Client: A tryptophan lies among the helices at this site on a kinesin light chain from Dothideomycetes, and I have a 65-residue minibinder to set against it.

The target is: MEKNFATCYFLIWKYAASLYADGEWKRSGELFAQIKDTSLRVLGEEHPSTLTSMANLASTFWNQGRWKEAEELFVQVKDTSLRVLGEEHPDTLISIANLAAIWKGQDRDDDALQ

The starting binder is: MNIRYFRRRLKEAINNLDEDEAEEVKVDFAKAVDDDGDDGDEARGLYIFLSFVIKKLKLFKPAFQ

This is the structural model for those sequences.
Amino acid sequence: MEKNFATCYFLIWKYAASLYADGEWKRSGELFAQIKDTSLRVLGEEHPSTLTSMANLASTFWNQGRWKEAEELFVQVKDTSLRVLGEEHPDTLISIANLAAIWKGQDRDDDALQ
Amino acid sequence: MNIRYFRRRLKEAINNLDEDEAEEVKVDFAKAVDDDGDDGDEARGLYIFLSFVIKKLKLFKPAFQ
Repeated sequence: MEKNFATCYFLIWKYAASLYADGEWKRSGELFAQIKDTSLRVLGEEHPSTLTSMANLASTFWNQGRWKEAEELFVQVKDTSLRVLGEEHPDTLISIANLAAIWKGQDRDDDALQ
Repeated sequence: MNIRYFRRRLKEAINNLDEDEAEEVKVDFAKAVDDDGDDGDEARGLYIFLSFVIKKLKLFKPAFQ
């Protein structure tokens, strides 16, 4: 069953990622939320597959203009990655870089207010 | 920049389960963004998503050995 679970999980992930590539942000996000919920239940909140599913979901929120929801998920991914893997781990560095990209876009709005 | 072209290449990398192809898409996309100076919301979103596609592909590699 381990092989069958991984195959089913991955096939659903491929479909969700394909929807993202097609620009179907809302449908992709609905599937990534289910993928995230499944991996959270089966694998736990600290598992890399759970963290990547959270990040995939956050990316769909970003493309839907849901900036704050996307930021909240990326912060959770970064905080968990930092705690579990350490500050020098490539996955931690990736999550920090993604937050920096988010905050750079927000600085654009702040500059307009100044 | 032709963001649809890069999304199509991403879809192909996903279908082929090809981590190296996905990394090439990310490198090429980053260069196109830099050359055009385009850091719009969709371009930034795709760059972030590519990072996590590559990570997911790395995770599944051991599961299929």

How do they meet?

Consultant: That tryptophan is the target's Trp13. The binder's third helix runs past it, laying Ile48, Phe49, Phe52 and Phe60 on a largely nonpolar surface, while its first helix reaches the target's Ala21 and Asp22. All structures and outcomes here come from a predictive model, and real binding may differ. Each variant is compared with the baseline, the best design so far.

Client: What does Asn15→His/Leu59→Gln do to the binder?

Consultant: It is predicted to be neutral, so the baseline stays. His15 in the first helix gains a backbone hydrogen bond with the target's Lys14, but polar Gln59 in the third only grazes the target's Pro48, where leucine packed. Gains and losses may cancel.

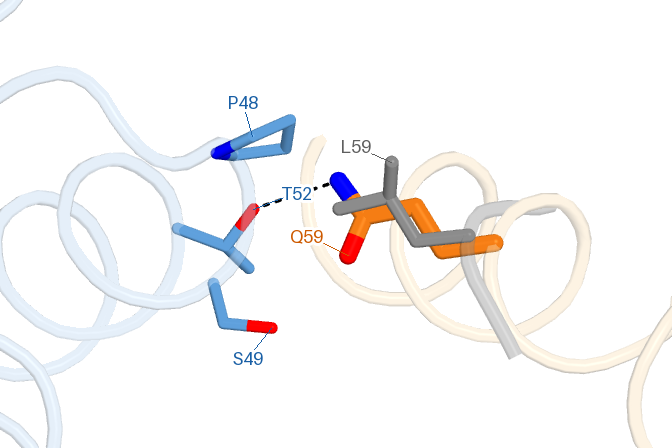
Leu59→Gln near the target's Pro48, Ser49 and Thr52, with the old side chain gray, the new one orange and target residues blue. The close-ups each come from a single predicted structure, whose polar contacts are dashed; a bond that most other predictions lack is treated as absent in the text.

Client: And Gly40→Ser/Tyr47→Gly?

Consultant: This pair is predicted to strengthen binding and becomes the baseline. Neither loop position 40 nor third-helix position 47 holds a steady target contact, before or after. The binder's Asp41 newly packs on the target's Trp62, so the effect may be indirect.

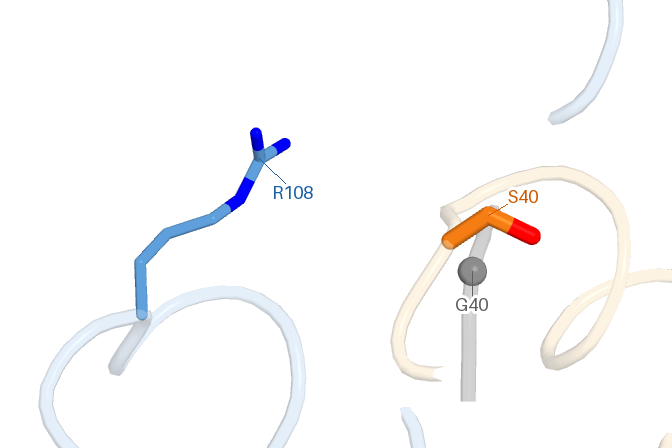
Gly40→Ser beside the target's Arg108.

Client: How does Leu17→Phe/Ala63→Ile fare?

Consultant: It is predicted to bind more tightly, and both swaps are kept. In the loop, Phe17 retains the target's Phe10 but lets go of its Lys14. Late in the third helix, Ile63 reaches the target's Ala6, where alanine made no steady contact. The binder's Phe52 also picks up the target's Thr52 and Val77. Broader nonpolar packing plausibly helps, though neither swap is isolated.

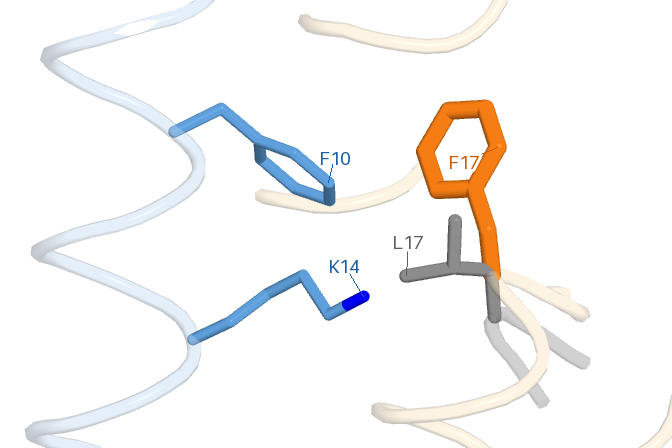
Leu17→Phe with the target's Phe10 and Lys14.

Client: What about Glu42→Arg/Phe64→Leu?

Consultant: Binding is predicted to weaken sharply, with no reliable pose to inspect. In the baseline, Glu42 only brushes the target's Trp25 and Asn63, whereas Phe64 covers its Ala6, Thr7 and Phe10. Losing that ring is a plausible cause, but so is the charge reversal.

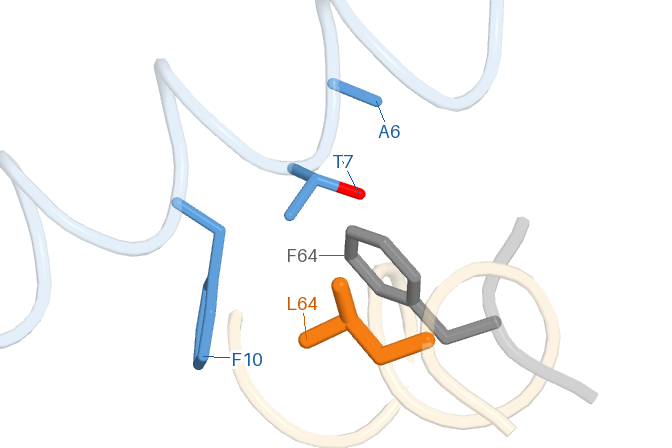
Phe64→Leu by the target's Ala6, Thr7 and Phe10.

Client: Take Ile14→Ala/Ser40→Thr/Leu46→Ala/Leu57→Phe.

Consultant: That is far inferior by the score, and the model again cannot place the binder with confidence. Ile14 had packed on the target's Lys14 and Ala17, and Leu57 on its Phe10 and Trp13; positions 40 and 46 had little or no contact. Trimming two side chains while enlarging another could upset the interface or the fold.

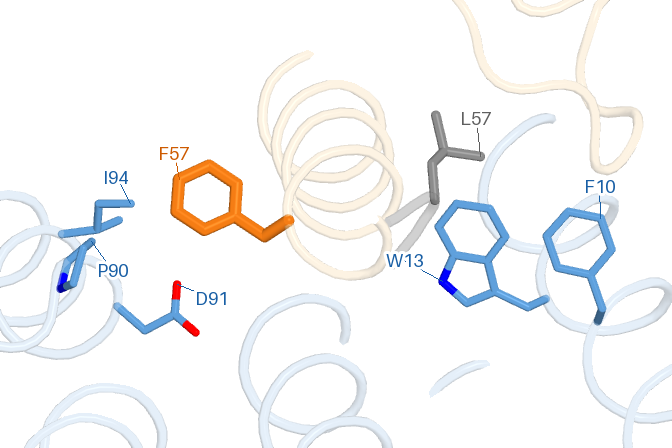
Leu57→Phe laid onto the baseline's pose, with the target's Phe10, Trp13, Pro90, Asp91 and Ile94.

Client: What happens with Lys56→Gln/Leu59→Ile?

Consultant: These are predicted to be beneficial and are carried forward. Lys56 hydrogen-bonded to the target's Tyr9, Ser49, Thr52 and Ser53. Gln56 keeps bonds to Ser49 and Thr52 and still lies on the target's Trp13, which the binder's Ile14 and Phe60 now also reach. Ile59 packs on the target's Pro48 as leucine did. An uncharged amide may suit this partly enclosed polar spot, though the isoleucine could contribute too.

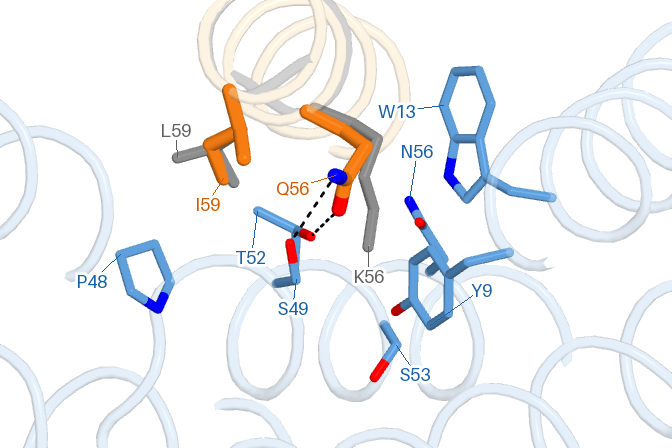
Lys56→Gln/Leu59→Ile among the target's Tyr9, Trp13, Pro48, Ser49 and Thr52.

Client: And Asn15→Ile/Phe52→Met?

Consultant: The variant is predicted to bind more weakly and is dropped. Ile15 gains a backbone hydrogen bond with the target's Lys14. However, where Phe52 spanned the target's Thr52, Ala55 and Val77, Met52 holds only Ala55. A slim, flexible chain probably fills that hollow less well than a ring.

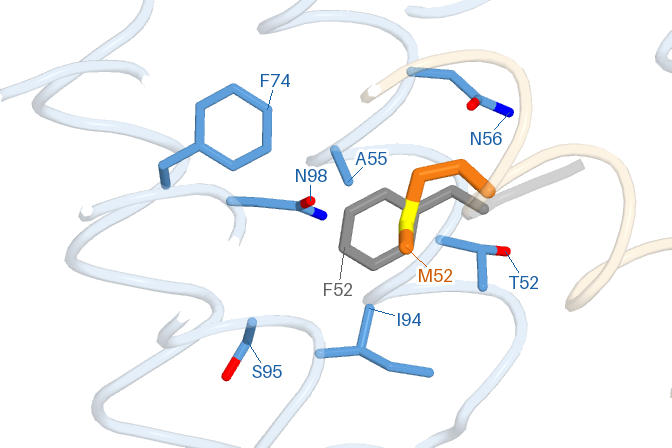
Phe52→Met near the target's Thr52, Ala55, Phe74 and Ile94.

Client: How about Lys11→Arg/Val53→Leu/Gln56→Asn/Phe64→Met?

Consultant: Conservative as they look, they are predicted to weaken binding greatly. Arg11 keeps the salt bridge to the target's Asp22 but loses lysine's packing there and on Ala21. Leu53 still meets the target's Trp13. The shorter Asn56 trades the target's Ser49 for the target's own Asn56, and Met64 loses the target's Ala6. Several small losses may add up.

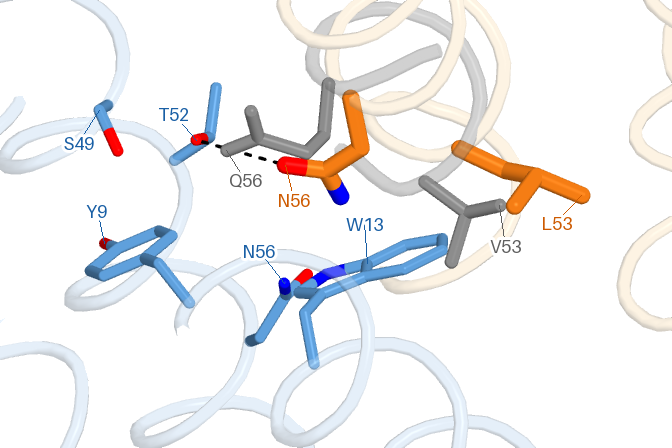
Gln56→Asn/Val53→Leu around the target's Trp13, Ser49, Thr52 and Asn56.

Client: What of Arg7→Pro/Asn15→Leu/Leu46→Ile/Ile48→Leu?

Consultant: The set is predicted to be strongly deleterious. Pro7 loses arginine's packing on the target's Trp25, and proline may distort the first helix. Leu15 hardly meets the target, Ile46 gains a backbone hydrogen bond with its Tyr20, and Leu48 keeps its Phe74, Asn98 and Ile102. The proline is a natural suspect, but remains unproven.

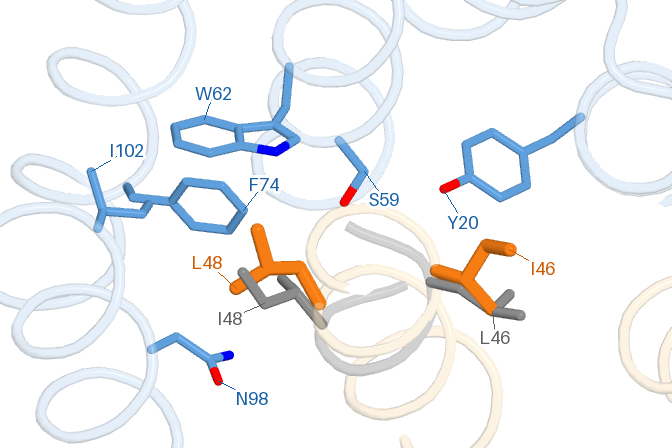
Ile48→Leu/Leu46→Ile with the target's Tyr20, Phe74, Asn98 and Ile102.

Client: And Lys11→Gln/Asp41→Glu/Glu42→Asp/Phe64→Val?

Consultant: Much weaker binding is predicted. Uncharged Gln11 cannot form the salt bridge with the target's Asp22, and small Val64 reaches only the target's Phe10. Glu41 keeps its backbone bond to the target's Trp62 but stops packing on it, while Asp42 stays marginal. The lost charge pair and thinner packing could both matter.

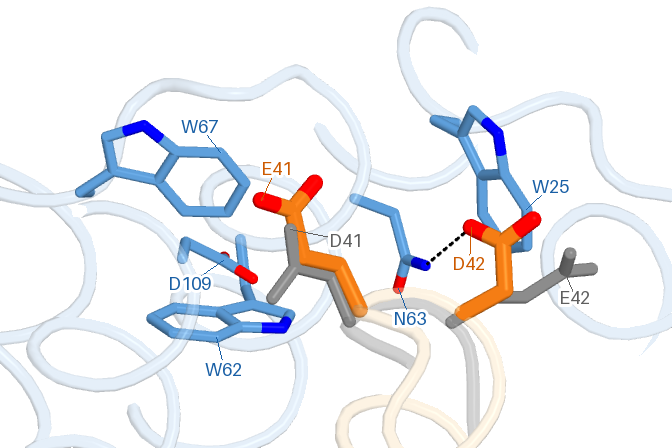
Asp41→Glu/Glu42→Asp near the target's Trp25, Trp62, Asn63 and Trp67.

Client: What comes of Asp41→Thr/Arg44→Lys/Phe60→Trp/Phe64→Tyr?

Consultant: By the score, it is far inferior. Thr41 preserves contact with the target's Trp62 and Trp67, but Lys44 loses arginine's hold on its Ala101. Trp60 shifts off the target's Phe10 and Trp13 toward Ala6, and Tyr64 has no steady contact. This patch seems to fit phenylalanine better than larger, more polar rings.

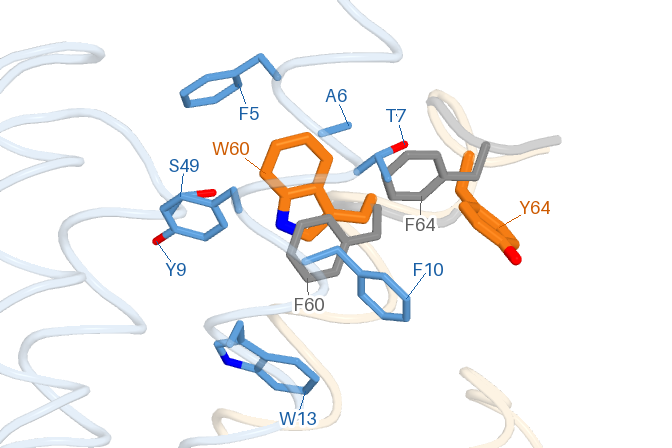
Phe60→Trp/Phe64→Tyr by the target's Ala6, Thr7, Tyr9, Phe10 and Trp13.

Client: Consider Arg44→Ile/Ser51→Lys.

Consultant: That is predicted to be neutral, leaving the baseline in place. Ile44 gives up a hydrogen bond to the backbone of the target's Ala101, but packs on Ala101 and Trp62 and removes a positive charge near the target's Arg108, which now pairs with the binder's Asp41. Lys51 hydrogen-bonds to the target's Asn98, which serine only grazed. These attractive contacts yield no clear gain.

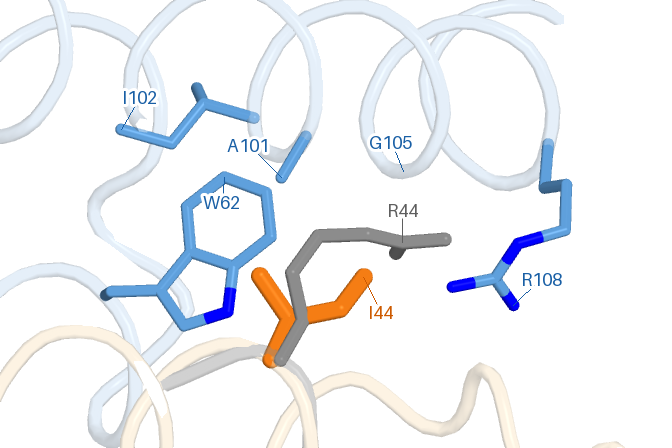
Arg44→Ile with the target's Trp62, Ala101 and Arg108.

Client: What does Asp41→Ile/Phe49→Asn do?

Consultant: It is predicted to weaken binding severely. Ile41 keeps aspartate's contacts with the target's Trp62 and Trp67. Phe49, however, filled a pocket made of the target's Ala17, Tyr20, Phe32, Asn56 and Ser59, and Asn49 retains only Tyr20 and a hydrogen bond to Asn56. That bond probably cannot repay the loss of a buried ring.

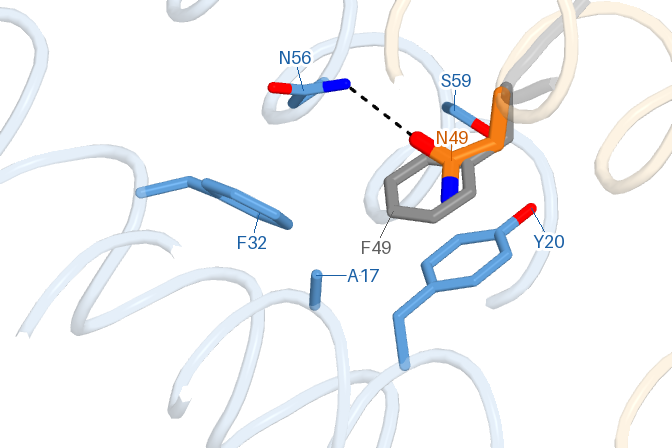
Phe49→Asn among the target's Ala17, Tyr20, Phe32, Asn56 and Ser59.

Client: And Lys11→Met/Phe60→Arg?

Consultant: This is predicted to be highly deleterious, and no trustworthy pose emerges. Methionine cannot replace the salt bridge to the target's Asp22, and arginine puts a charge where Phe60 lay against the target's Tyr9, Phe10 and Trp13. Either could be responsible.

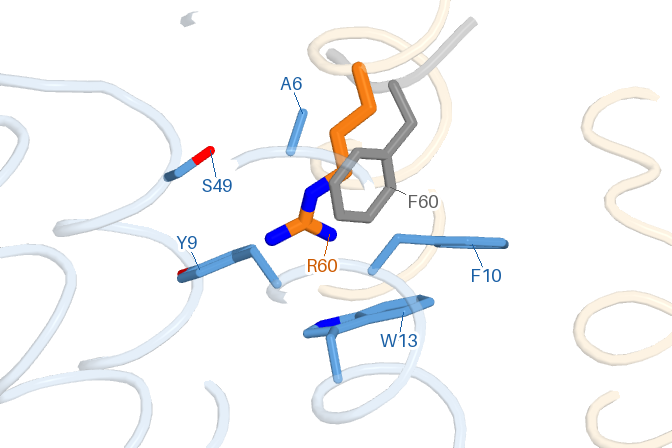
Phe60→Arg laid onto the baseline's pose, with the target's Tyr9, Phe10 and Trp13.

Client: How does Leu57→Gln/Ile63→Tyr compare?

Consultant: It is predicted to bind more weakly. Tyr63 adds the target's Lys3 to the Met1 and Ala6 that isoleucine touched. Gln57 moves from the target's Trp13 to its Phe10, and the binder's Ile14 leaves Trp13 too. Poorer nonpolar cover of the tryptophan may outweigh the extra reach.

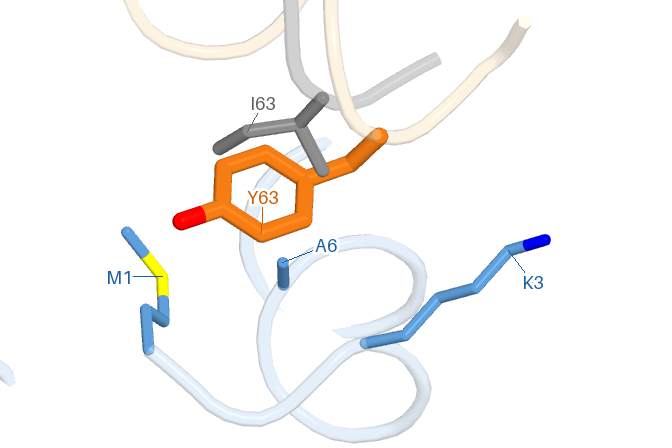
Ile63→Tyr near the target's Met1, Lys3 and Ala6.

Client: What about Glu42→Trp/Arg44→Leu?

Consultant: The pair is inferior by the score. Trp42 packs on the target's Trp25, which glutamate only brushed, and Leu44 on its Trp62, Ala101 and Ile102. Further along, the binder's Gln56 loses its hydrogen bond to the target's Thr52. Bulk at one end may shift the helix, though the contacts leave the cause open.

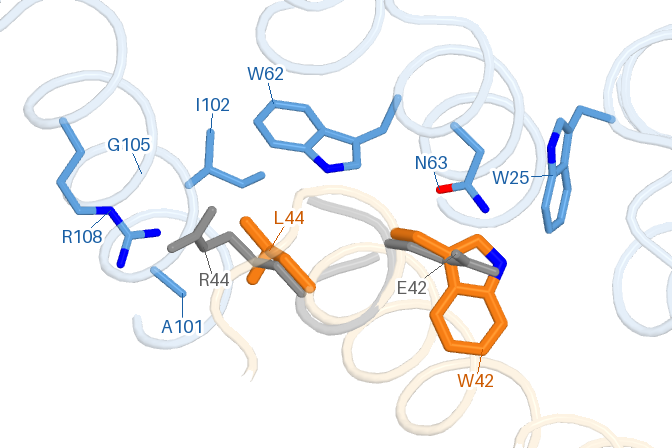
Arg44→Leu/Glu42→Trp with the target's Trp25, Trp62, Ala101 and Ile102.

Client: And Asn15→Ile/Gly37→Asn/Arg44→Ile/Ser51→Lys?

Consultant: Together they are predicted to strengthen binding, giving a new baseline. Ile44 again packs on the target's Trp62 and Ala101, and Lys51 bonds to its Asn98. Ile15 gains the backbone bond with the target's Lys14, while loop residue 37 makes no steady contact. Since the swaps at 44 and 51 were neutral as a pair, the gain appears to need Ile15, Asn37 or both. Ile15's earlier setback may therefore have come from its partner, Met52.

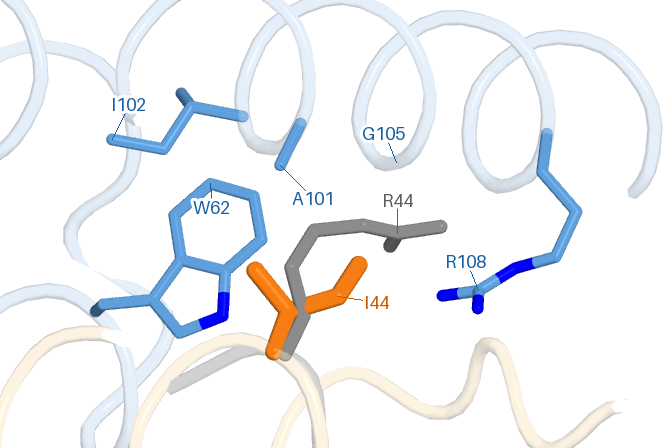
Arg44→Ile beside the target's Trp62, Ala101, Ile102 and Arg108.

Client: What does Glu21→Ala/Asp35→Glu change?

Consultant: It is predicted to be neutral and is not kept. Both positions lie in the binder's second helix, without steady target contact before or after.

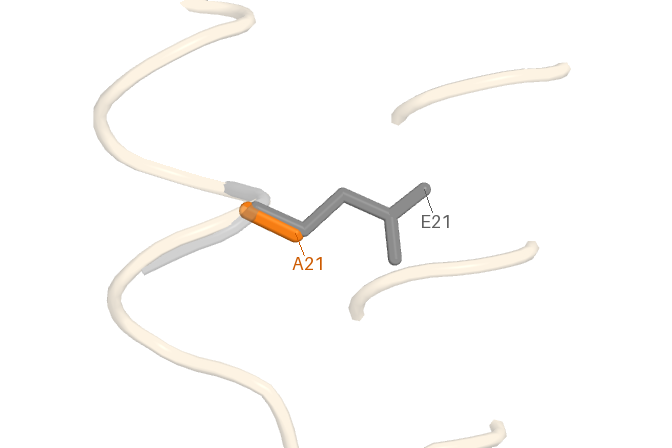
Glu21→Ala, with no target residue close enough to draw.

Client: Which design comes out best overall?

Consultant: The one carrying Asn15→Ile/Leu17→Phe/Gly37→Asn/Gly40→Ser/Arg44→Ile/Tyr47→Gly/Ser51→Lys/Lys56→Gln/Leu59→Ile/Ala63→Ile. It is predicted to bind far more tightly than the start, with a confidently modelled interface.

Its sequence is: MNIRYFRRRLKEAIINFDEDEAEEVKVDFAKAVDDDNDDSDEAIGLGIFLKFVIKQLKIFKPIFQ

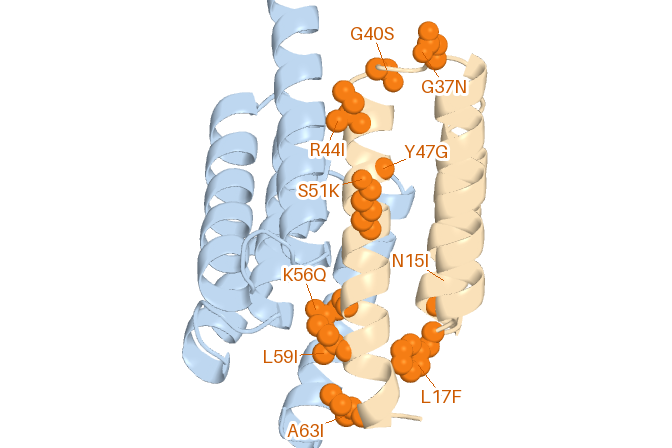
The whole final complex, with the target pale blue, the binder pale orange and side chains that differ from the start as orange spheres.

Client: So what does this target want from a binder?

Consultant: The predictions favor a helix with a closely fitted nonpolar face, although grouped swaps make each position's share an inference. On the binder, they favor phenylalanine at 49 for the pocket by the target's Tyr20, at 52 over its Ala55 and Val77, and at 60 and 64 around its Phe10. Aliphatic side chains at binder positions 14, 44, 48, 53, 57, 59 and 63 complete the packing.

Among polar residues, they favor the binder's Lys11 against the target's Asp22, Gln56 bonding to the target's Ser49 and Thr52, and acidic Asp39 and Asp41 near the target's Arg108.

They disfavor shrinking, enlarging or charging those phenylalanines, removing the charge at 11, and putting proline in the first helix. Added bulk or an extra hydrogen bond does not by itself bring tighter predicted binding.